The target is a YcfA family protein: MKLPVLKAKDVIATLEKLGFQVDHVTGSHYIMRHPDGRRAVVPCHANKDVKQGVLRSIIRQAGINLEEFKKLV

The starting binder is a nanobody, numbered sequentially along its chain: QVQLQESGGGLVQAGGSLRLSCTTSGFTINDAIVSWFRQAPGEEREFVGRIINGIDSTRYADSVKGRFTISRDNAKNTFYLQMNSLKTEDTAVYYCAAKDLRTQRLYWGQGTQVTVSS

Folding the sequences together gives this model.
């Protein structure tokens, strides 16, 4: 199944719809935290799409399936 | 020392427009979230919207989506809240807040009153 092509800002916005918040930035990484203790890391490189393998990892960290993620994009 | 100052509040008729400003000083805006909140008397403070400055990403509360827009002017170290199609329900004290994403420090402005009359 093909993942969507997204920039870091799109991934962050989608995670916010799932209840995550931007906690802090370390280097080029946005650290997202959910009140229930879940954590996701979004690498941000200006004007570049998030690599497909990285996006798959982020979705896994968010604890949802790809179909649910795609609906919130 | 970091300081935030809101301005641009006032009285406006329903359906009108108003632009609020949040001027920052002593703050590096590259890795920051600047947020707008509002609070009506007797109510809890409500999220309005935010901009993640480093990636130019905006998000808005459903109640204001399509009517309010956050923007910035780098030369003036200022963030704006453009409020269009104002409703009496938008009456509140509006606050800007800035979170430094490197230190996790949160700074608040003093607030500016917006009153929307019918």
């Amino acid at each position: 199944m093909k993942l969507p092509v997204l920039k870091a800002k799109d991934v962050i916005a989608t995670l916010e719809k799932l209840g995550f918040q931007v906690d802090h930035v370390t280097g080029s990484h946005y650290i997202m935290r959910h009140p229930d203790g879940r954590r996701a890391v979004v690498p941000c490189h200006a004007n570049k799409d998030v690599k497909q393998g990285v996006l798959r990892s982020i979705i896994r960290q968010a604890g949802i399936n790809l179909e649910e993620f795609k609906k919130l994009v | 020392q970091v300081q935030l100052q809101e301005s641009g509040g006032g009285l406006v008729q329903a359906g009108g427009s108003l632009r609020l400003s949040c001027t920052t000083s002593g703050f590096t805006i590259n890795d920051a979230i600047v947020s707008w909140f509002r609070q009506a008397p007797g109510e809890e403070r409500e999220f309005v919207g935010r901009i993640i400055n480093g990636i130019d990403s905006t998000r808005y509360a459903d109640s204001v989506k399509g009517r309010f827009t956050i923007s910035r002017d780098n030369a003036k170290n200022t963030f704006y809240l453009q409020m269009n199609s104002l409703k009496t329900e938008d009456t509140a004290v509006y606050y800007c807040a800035a979170k430094d994403l490197r230190t996790q420090r949160l700074y608040w402005g003093q607030g500016t009153q917006v009153t929307v009359s019918s």

All structures and binding changes described here are computational predictions, not measurements.

Trial 1 swaps the binder's Leu101 to Arg, in CDR3, and the modelled interaction gets much weaker. The leucine rests against the target's Val22, His24 and Val25, and its backbone hydrogen-bonds to that of Val25. With arginine, the binder cannot be placed reliably on the target. A long, charged side chain probably suits this valine-rich stretch of strand poorly. The starting design remains the running best.

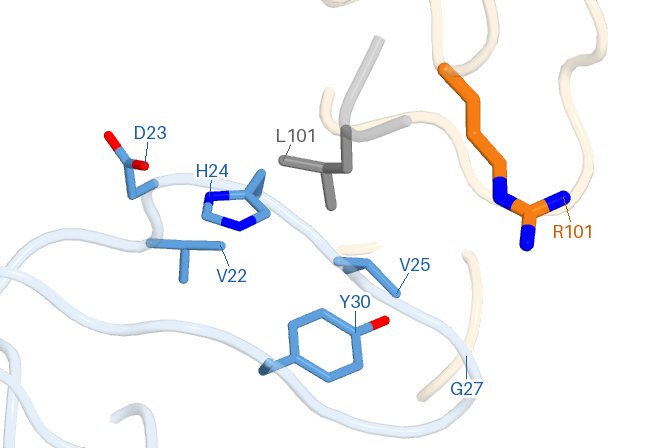
Leu101 to Arg, laid onto the earlier pose, with the old side chain gray, the new one orange, and target Val22, Asp23, His24, Val25, Gly27 and Tyr30 blue. The close-ups each come from a single predicted structure, whose polar contacts are dashed; the text counts only contacts that most of the models share.

Trial 2 changes Gln104 to Arg, also in CDR3, and gives a better predicted binder. Glutamine simply lies against the target's His24. Arginine keeps that contact, hydrogen-bonds to the histidine and forms a salt bridge with target Asp23, while the binder's Arg102 settles against target Val25. Pairing with the acid apparently outweighs having the target's positive Arg33 nearby. Arg104 is carried forward.

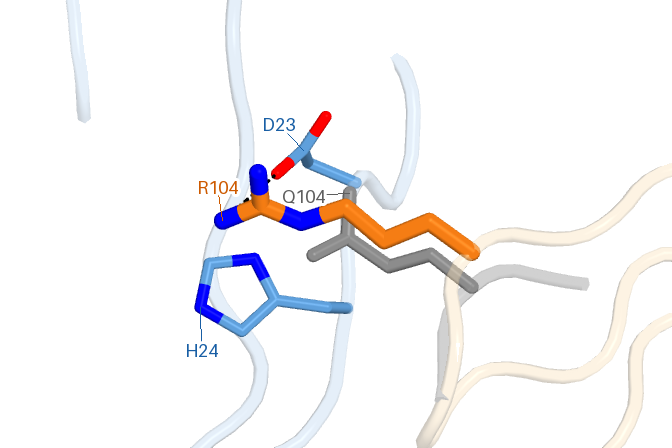
Gln104 to Arg, beside target Asp23 and His24.

In trial 3, Lys99 to Tyr and Arg104 to Gly together make a far poorer predicted binder. In the running best, Lys99 of CDR3 hydrogen-bonds to the target backbone at Val22 and Asp23, and Arg104 pairs with the Asp23 side chain. The variant has no dependable pose. Stripping positive charge from around this acid is a likely cause, though the effects of the swaps cannot be separated.

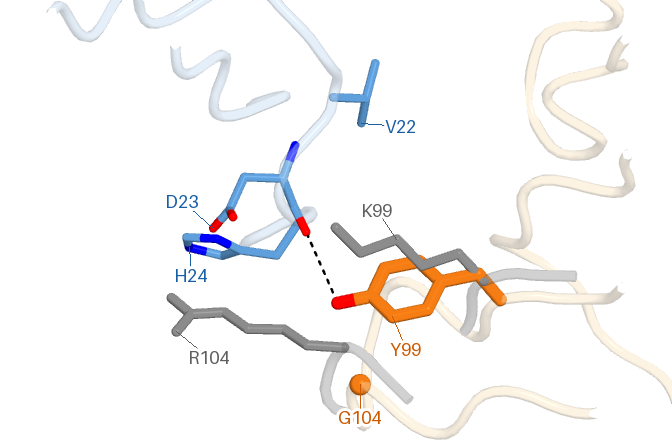
Lys99 to Tyr and Arg104 to Gly, with target Val22, Asp23 and His24.

Trial 4 combines Gly54 to Arg with Ile55 to Leu in CDR2, and the modelled interaction gets stronger. Local contacts do little to explain it: position 54 still only grazes the target's Tyr30, and leucine meets target Lys9, Tyr30 and Cys44 just as isoleucine does. Elsewhere, binder Asp31 gains contact with target Val25, and binder Leu101 with target Tyr30, which may reflect a subtly closer fit. Both swaps enter the running best.

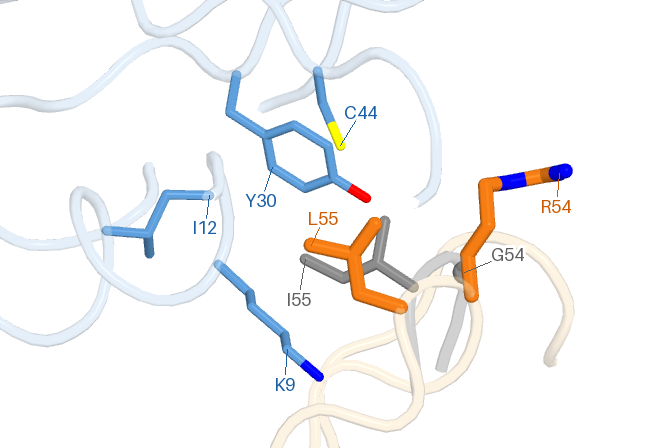
Gly54 to Arg and Ile55 to Leu, near target Lys9, Ile12, Tyr30 and Cys44.

Trial 5 swaps Arg50 to Gly and Ile52 to Pro, producing a much poorer predicted binder. Beforehand, these CDR2 residues supply a salt bridge from Arg50 to Glu16 on the target's helix and a nonpolar contact from Ile52 to target Tyr30. Afterwards, the binder's placement is uncertain. Glycine cannot replace the charge, and either glycine or proline could disturb the local backbone.

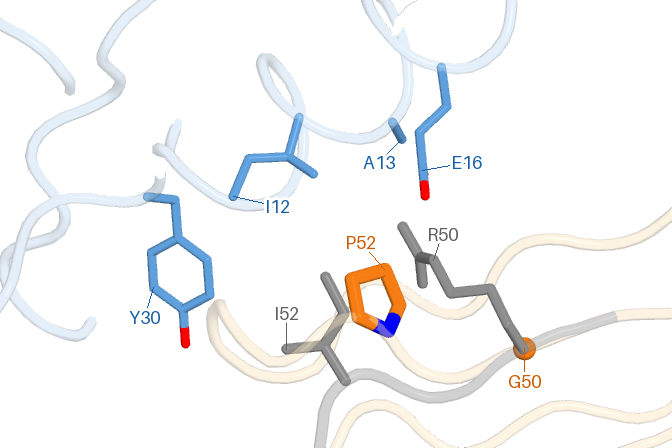
Arg50 to Gly and Ile52 to Pro, laid onto the earlier pose, with target Ile12, Ala13, Glu16 and Tyr30.

With Arg54 to Trp alone, in trial 6, the modelled interaction gets far weaker. Arginine hardly reaches the target's Tyr30, whereas tryptophan presses against both Tyr30 and Cys44. Meanwhile, binder Lys99 loses its packing against target Asp23. The added contact evidently does not help, perhaps because the position favors a flexible, charged side chain over a bulky ring.

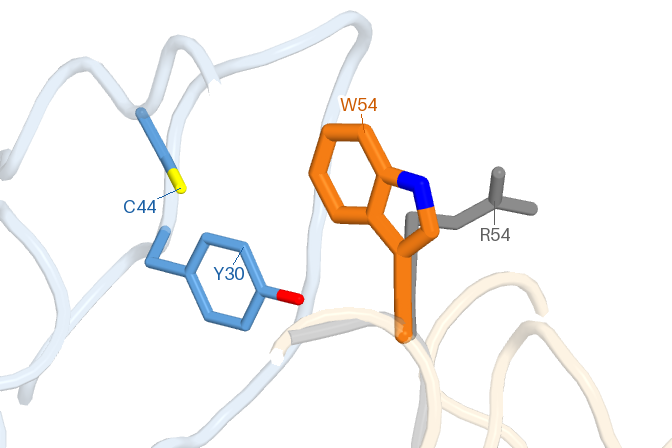
Arg54 to Trp, beside target Tyr30 and Cys44.

Trial 7 pairs Arg54 to Trp with Arg102 to Asn, and the result is a much poorer predicted binder than the running best. The CDR3 arginine that leans on target Val25 is gone, and no trustworthy pose shows what replaces that contact. Since Trp54 is already costly alone, this says little about Asn102 except that it provides no rescue.

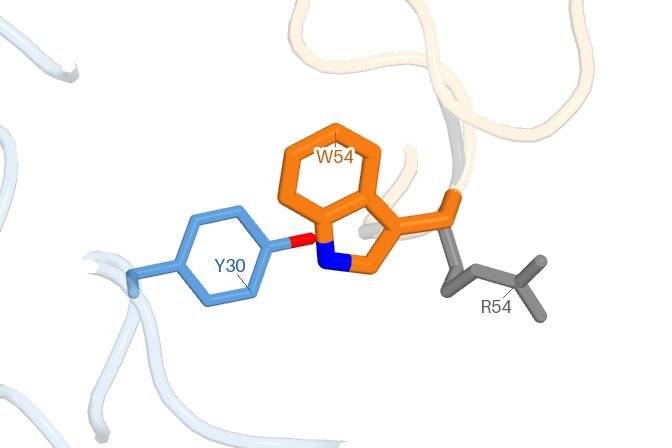
Arg54 to Trp, laid onto the earlier pose, next to target Tyr30.

In trial 8, Arg59 to Trp and Lys99 to Ser leave the modelled interaction much weaker. Arg59, in CDR2, lies along the target's Ala13 and Glu16 and forms a salt bridge with the latter, while Lys99 bonds to the target backbone at Val22 and Asp23. The variant finds no well-defined position. Tryptophan lacks the charge and serine lacks the reach, so either could be responsible.

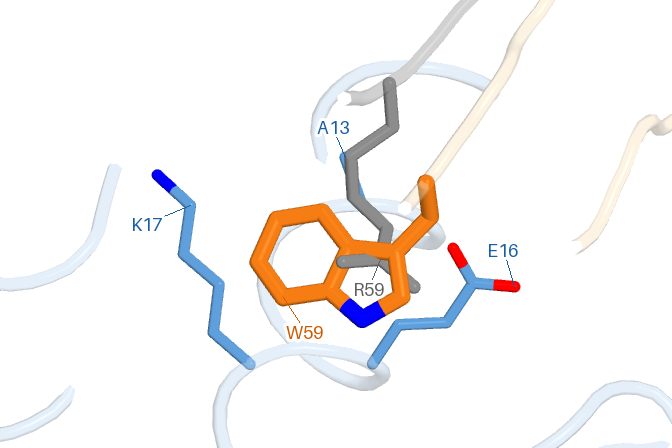
Arg59 to Trp, with target Ala13, Glu16 and Lys17.

Trial 9 changes Arg59 to Asn and Arg104 to Trp, giving a far poorer predicted binder. Asparagine hydrogen-bonds to target Glu16 and tryptophan rests on target His24, but the arginines' salt bridges to Glu16 and Asp23 disappear. Binder Lys99 now pairs with Asp23 and gives up its bond to the target's Val22 backbone, and the Asp31 and Leu101 contacts gained in trial 4 are lost. Neutral contacts seem to be inadequate substitutes for the original charge pairs.

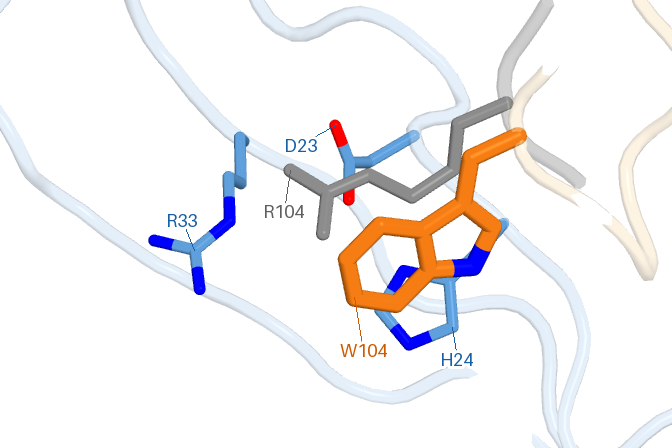
Arg104 to Trp, with target Asp23, His24 and Arg33.

Trial 10 swaps Leu101 to Phe, and the modelled interaction gets weaker. Phenylalanine retains the backbone hydrogen bond to target Val25 and the contacts with Val22, Val25 and Tyr30, but no longer meets His24. Binder Asp31 also loses touch with Val25. Alongside the larger loss with arginine, this suggests a site that prefers a nonpolar side chain and fits leucine's branched shape better than a flat ring.

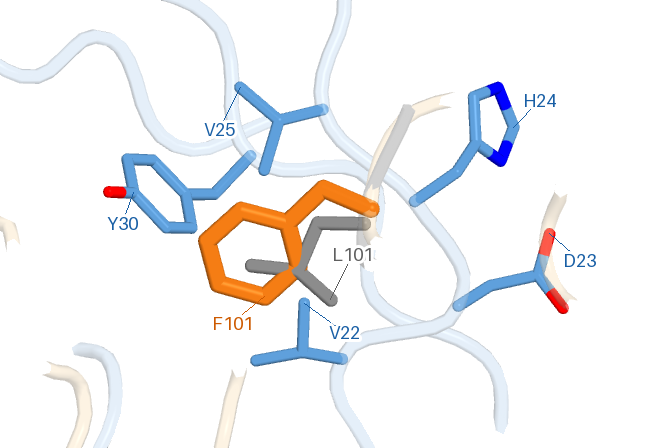
Leu101 to Phe, among target Val22, Asp23, His24, Val25 and Tyr30.

In trial 11, Leu55 to Ile and Arg102 to Ile leave the modelled interaction about the same. Ile55 touches the same target residues as leucine: Lys9, Tyr30 and Cys44. Ile102 only brushes target Val25, and the contacts of binder Asp31 with Val25 and binder Leu101 with Tyr30 drop away. These contacts appear dispensable, unless the swaps offset each other. Neither swap is kept.

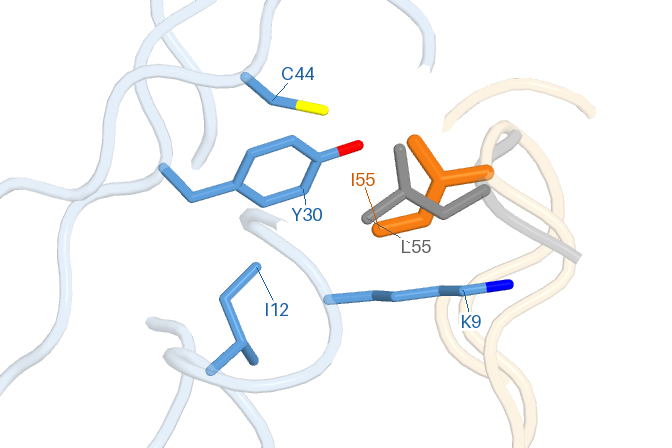
Leu55 to Ile, with target Lys9, Ile12, Tyr30 and Cys44.

Trial 12 combines Arg54 to Lys with Ser57 to Asp and yields a poorer predicted binder. Lysine, like arginine, scarcely meets the target's Tyr30, and aspartate, like serine, sits against the target's Lys9. No salt bridge forms there despite the opposite charges. Binder Leu101 loses contact with Tyr30, but that also happens in trial 11 without a penalty, so the contacts leave the decline unexplained.

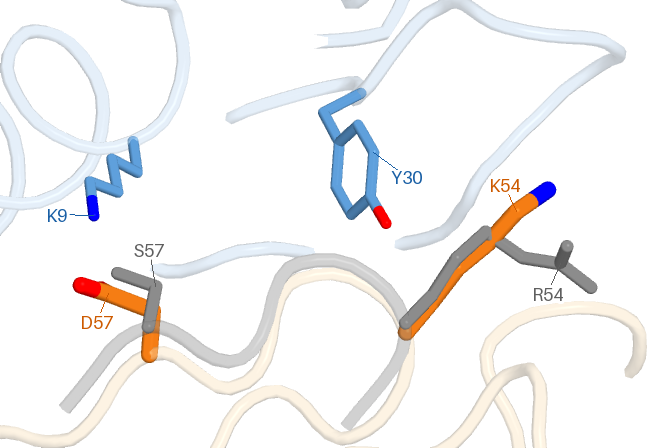
Arg54 to Lys and Ser57 to Asp, near target Lys9 and Tyr30.

Trial 13 takes Arg54 to Lys by itself, and predicted binding is essentially unchanged. Both side chains are long and positive, and both just skim target Tyr30. This points to Asp57 as the liability in trial 12, possibly because a carboxylate is costly to draw out of water without a salt bridge in return. The running best keeps Arg54.

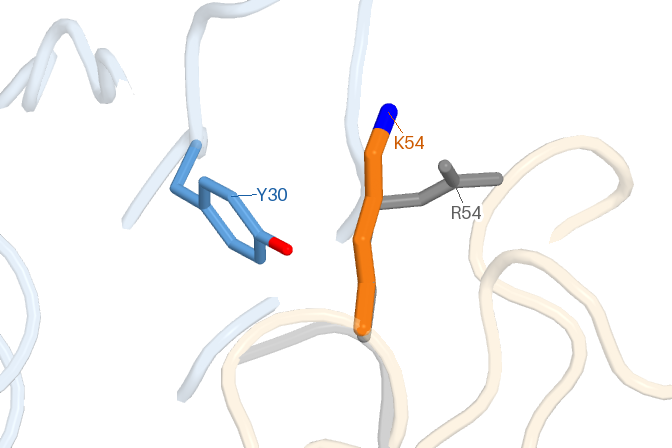
Arg54 to Lys, next to target Tyr30.

In trial 14, Ala32 to Leu in CDR1 and Asn53 to Pro in CDR2 make a better predicted binder. Neither position has a persistent target contact before or after, and binder Asp31 and Leu101 let go of target Val25 and Tyr30, respectively. The gain may be indirect, with leucine filling space within the nanobody or proline stiffening its loop. In this design, the neighboring Arg54 hydrogen-bonds to the backbone of target Gly27. Both swaps are carried forward, their separate contributions unknown.

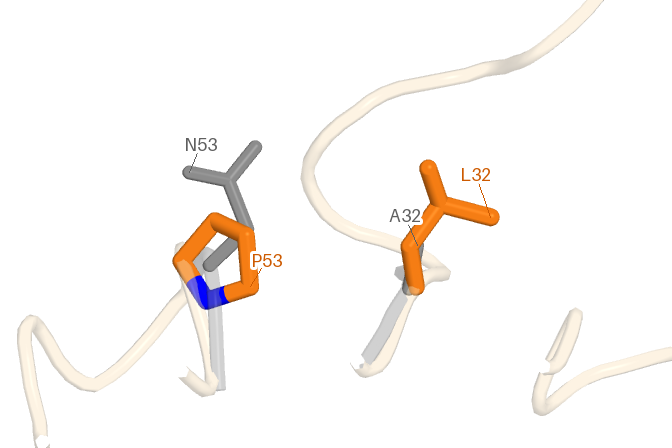
Ala32 to Leu and Asn53 to Pro, with no target residue near enough to draw.

Trial 15 swaps Arg54 to Ile, and the modelled interaction gets much weaker. Isoleucine's side chain cannot make the hydrogen bond to Gly27 in the target's loop, and it offers only a glancing contact with target Tyr30. As with tryptophan, a hydrophobic replacement fares badly where lysine was tolerated, suggesting that positive charge or polarity matters here.

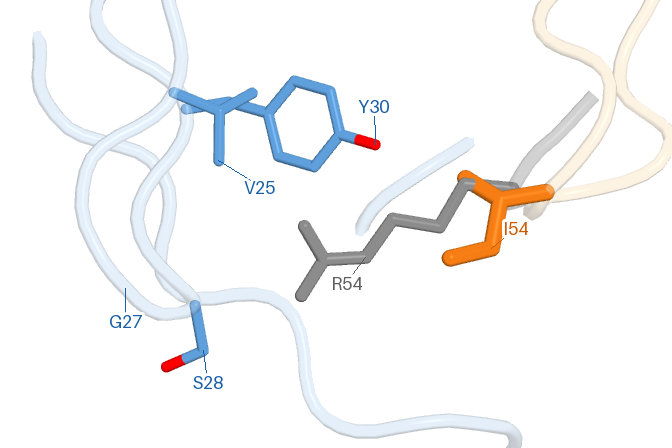
Arg54 to Ile, with target Val25, Gly27, Ser28 and Tyr30.

Trial 16 joins Arg54 to Ile with Leu55 to Ile, for a far poorer predicted binder. The binder shifts on the target: Ile54 lies against target Lys9 and Tyr30 with no bond to Gly27, and Ile55 trades target Tyr30 and Cys44 for Ile12 and Ala13. Binder Ser57 and Arg102 find hydrogen bonds to target Glu16 and Gly27, respectively, but binder Ile52, Ser57 and Arg59 each lose packing. The rearrangement apparently cannot make up for losing Arg54.

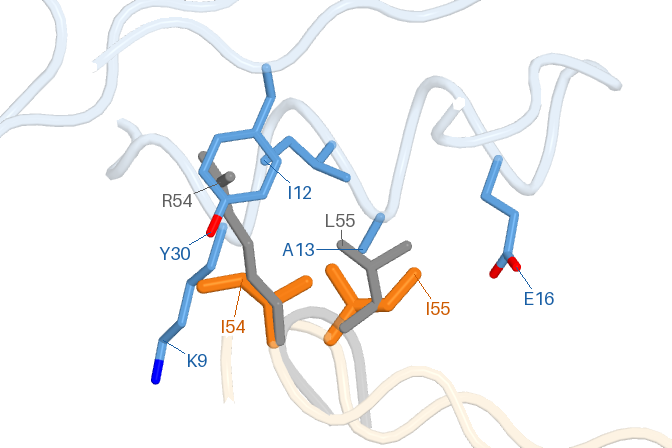
Arg54 to Ile and Leu55 to Ile, the old binder laid onto the new pose, with target Lys9, Ile12, Ala13, Glu16 and Tyr30.

With Ser57 to Gly and Lys99 to Leu, in trial 17, the modelled interaction gets weaker. Glycine keeps little of serine's contact with target Lys9. Leucine only grazes target Val22 and cannot donate lysine's hydrogen bonds to the Val22 and Asp23 backbone. Binder Ile52, Leu55 and Leu101 gain contacts with target Ile12, Ala8 and Tyr30, respectively, but this extra nonpolar packing seems not to cover the losses.

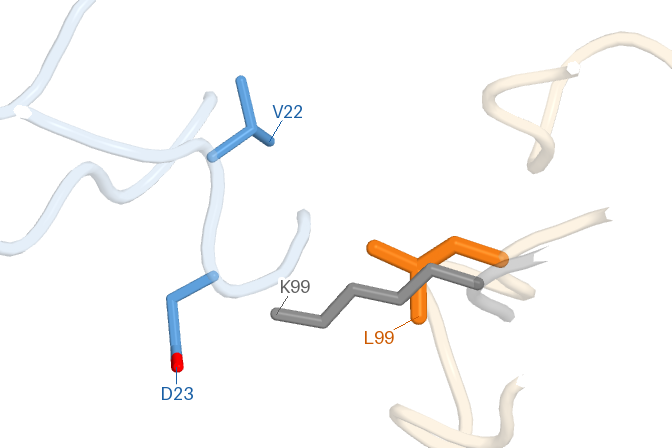
Lys99 to Leu, beside target Val22 and Asp23.

Trial 18 changes Arg50 to Tyr and Ile52 to Tyr, and the variant is a much poorer predicted binder. Both tyrosines hydrogen-bond to target Glu16, and Tyr52 spreads across target Ile12, Val22 and Tyr30. However, Arg50's salt bridge is gone, binder Leu55 leaves Tyr30, and binder Arg59 no longer lies snugly against Glu16. The lost charge, crowding by the rings, or both may be to blame.

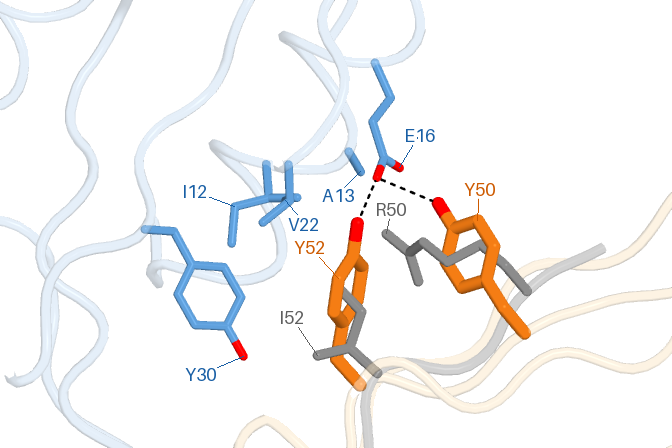
Arg50 to Tyr and Ile52 to Tyr, with target Ile12, Ala13, Glu16, Val22 and Tyr30.

In trial 19, Arg50 to Ser and Arg104 to Gly make the modelled interaction far weaker. Serine has no lasting contact with the target and glycine hardly reaches target Asp23 and His24, so the salt bridges from these positions to Glu16 and Asp23 vanish. Binder Ile52, Lys99 and Leu101 also lose contacts, which suggests that the arginines help seat the rest of the interface.

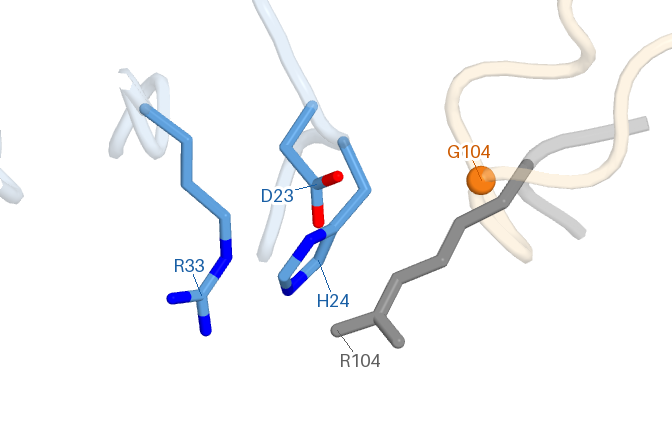
Arg104 to Gly, with target Asp23, His24 and Arg33.

The overall best is the design from trial 14, a far better predicted binder than the start, with a confidently modelled interface. It carries Ala32 to Leu, Asn53 to Pro, Gly54 to Arg, Ile55 to Leu and Gln104 to Arg.

Its sequence is: QVQLQESGGGLVQAGGSLRLSCTTSGFTINDLIVSWFRQAPGEEREFVGRIIPRLDSTRYADSVKGRFTISRDNAKNTFYLQMNSLKTEDTAVYYCAAKDLRTRRLYWGQGTQVTVSS

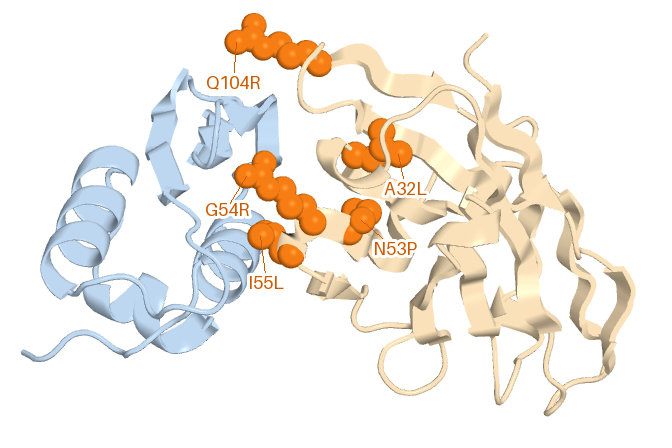
The whole final complex, with the target pale blue, the binder pale orange and the side chains that differ from the start as orange spheres.

For this target, the predictions favor long, positive side chains around a compact nonpolar patch. Binder Arg50 and Arg59 pair with Glu16 on the target's helix, binder Arg104 pairs with Asp23 on its strand, and binder Lys99 bonds to that strand's backbone. Among these, only Arg104 is supported by a single swap, and the evidence for the others comes from paired swaps. The patch is formed by binder Ile33 and Leu101, against the target's Val22 to Val25 stretch, and binder Ile52 and Leu55, against target Tyr30. Leucine is preferred at binder position 101, while isoleucine also appears acceptable at 55.

Elsewhere on the binder, the predictions favor arginine at 54 (lysine does about as well where tried), serine at 57, and Leu32 with Pro53, although that pair makes no steady target contact. They disfavor hydrophobic residues at 54, aspartate at 57, arginine or phenylalanine at 101, and replacing the positive side chains that face the target's Glu16 and Asp23 with neutral ones, even when the replacements add packing or hydrogen bonds.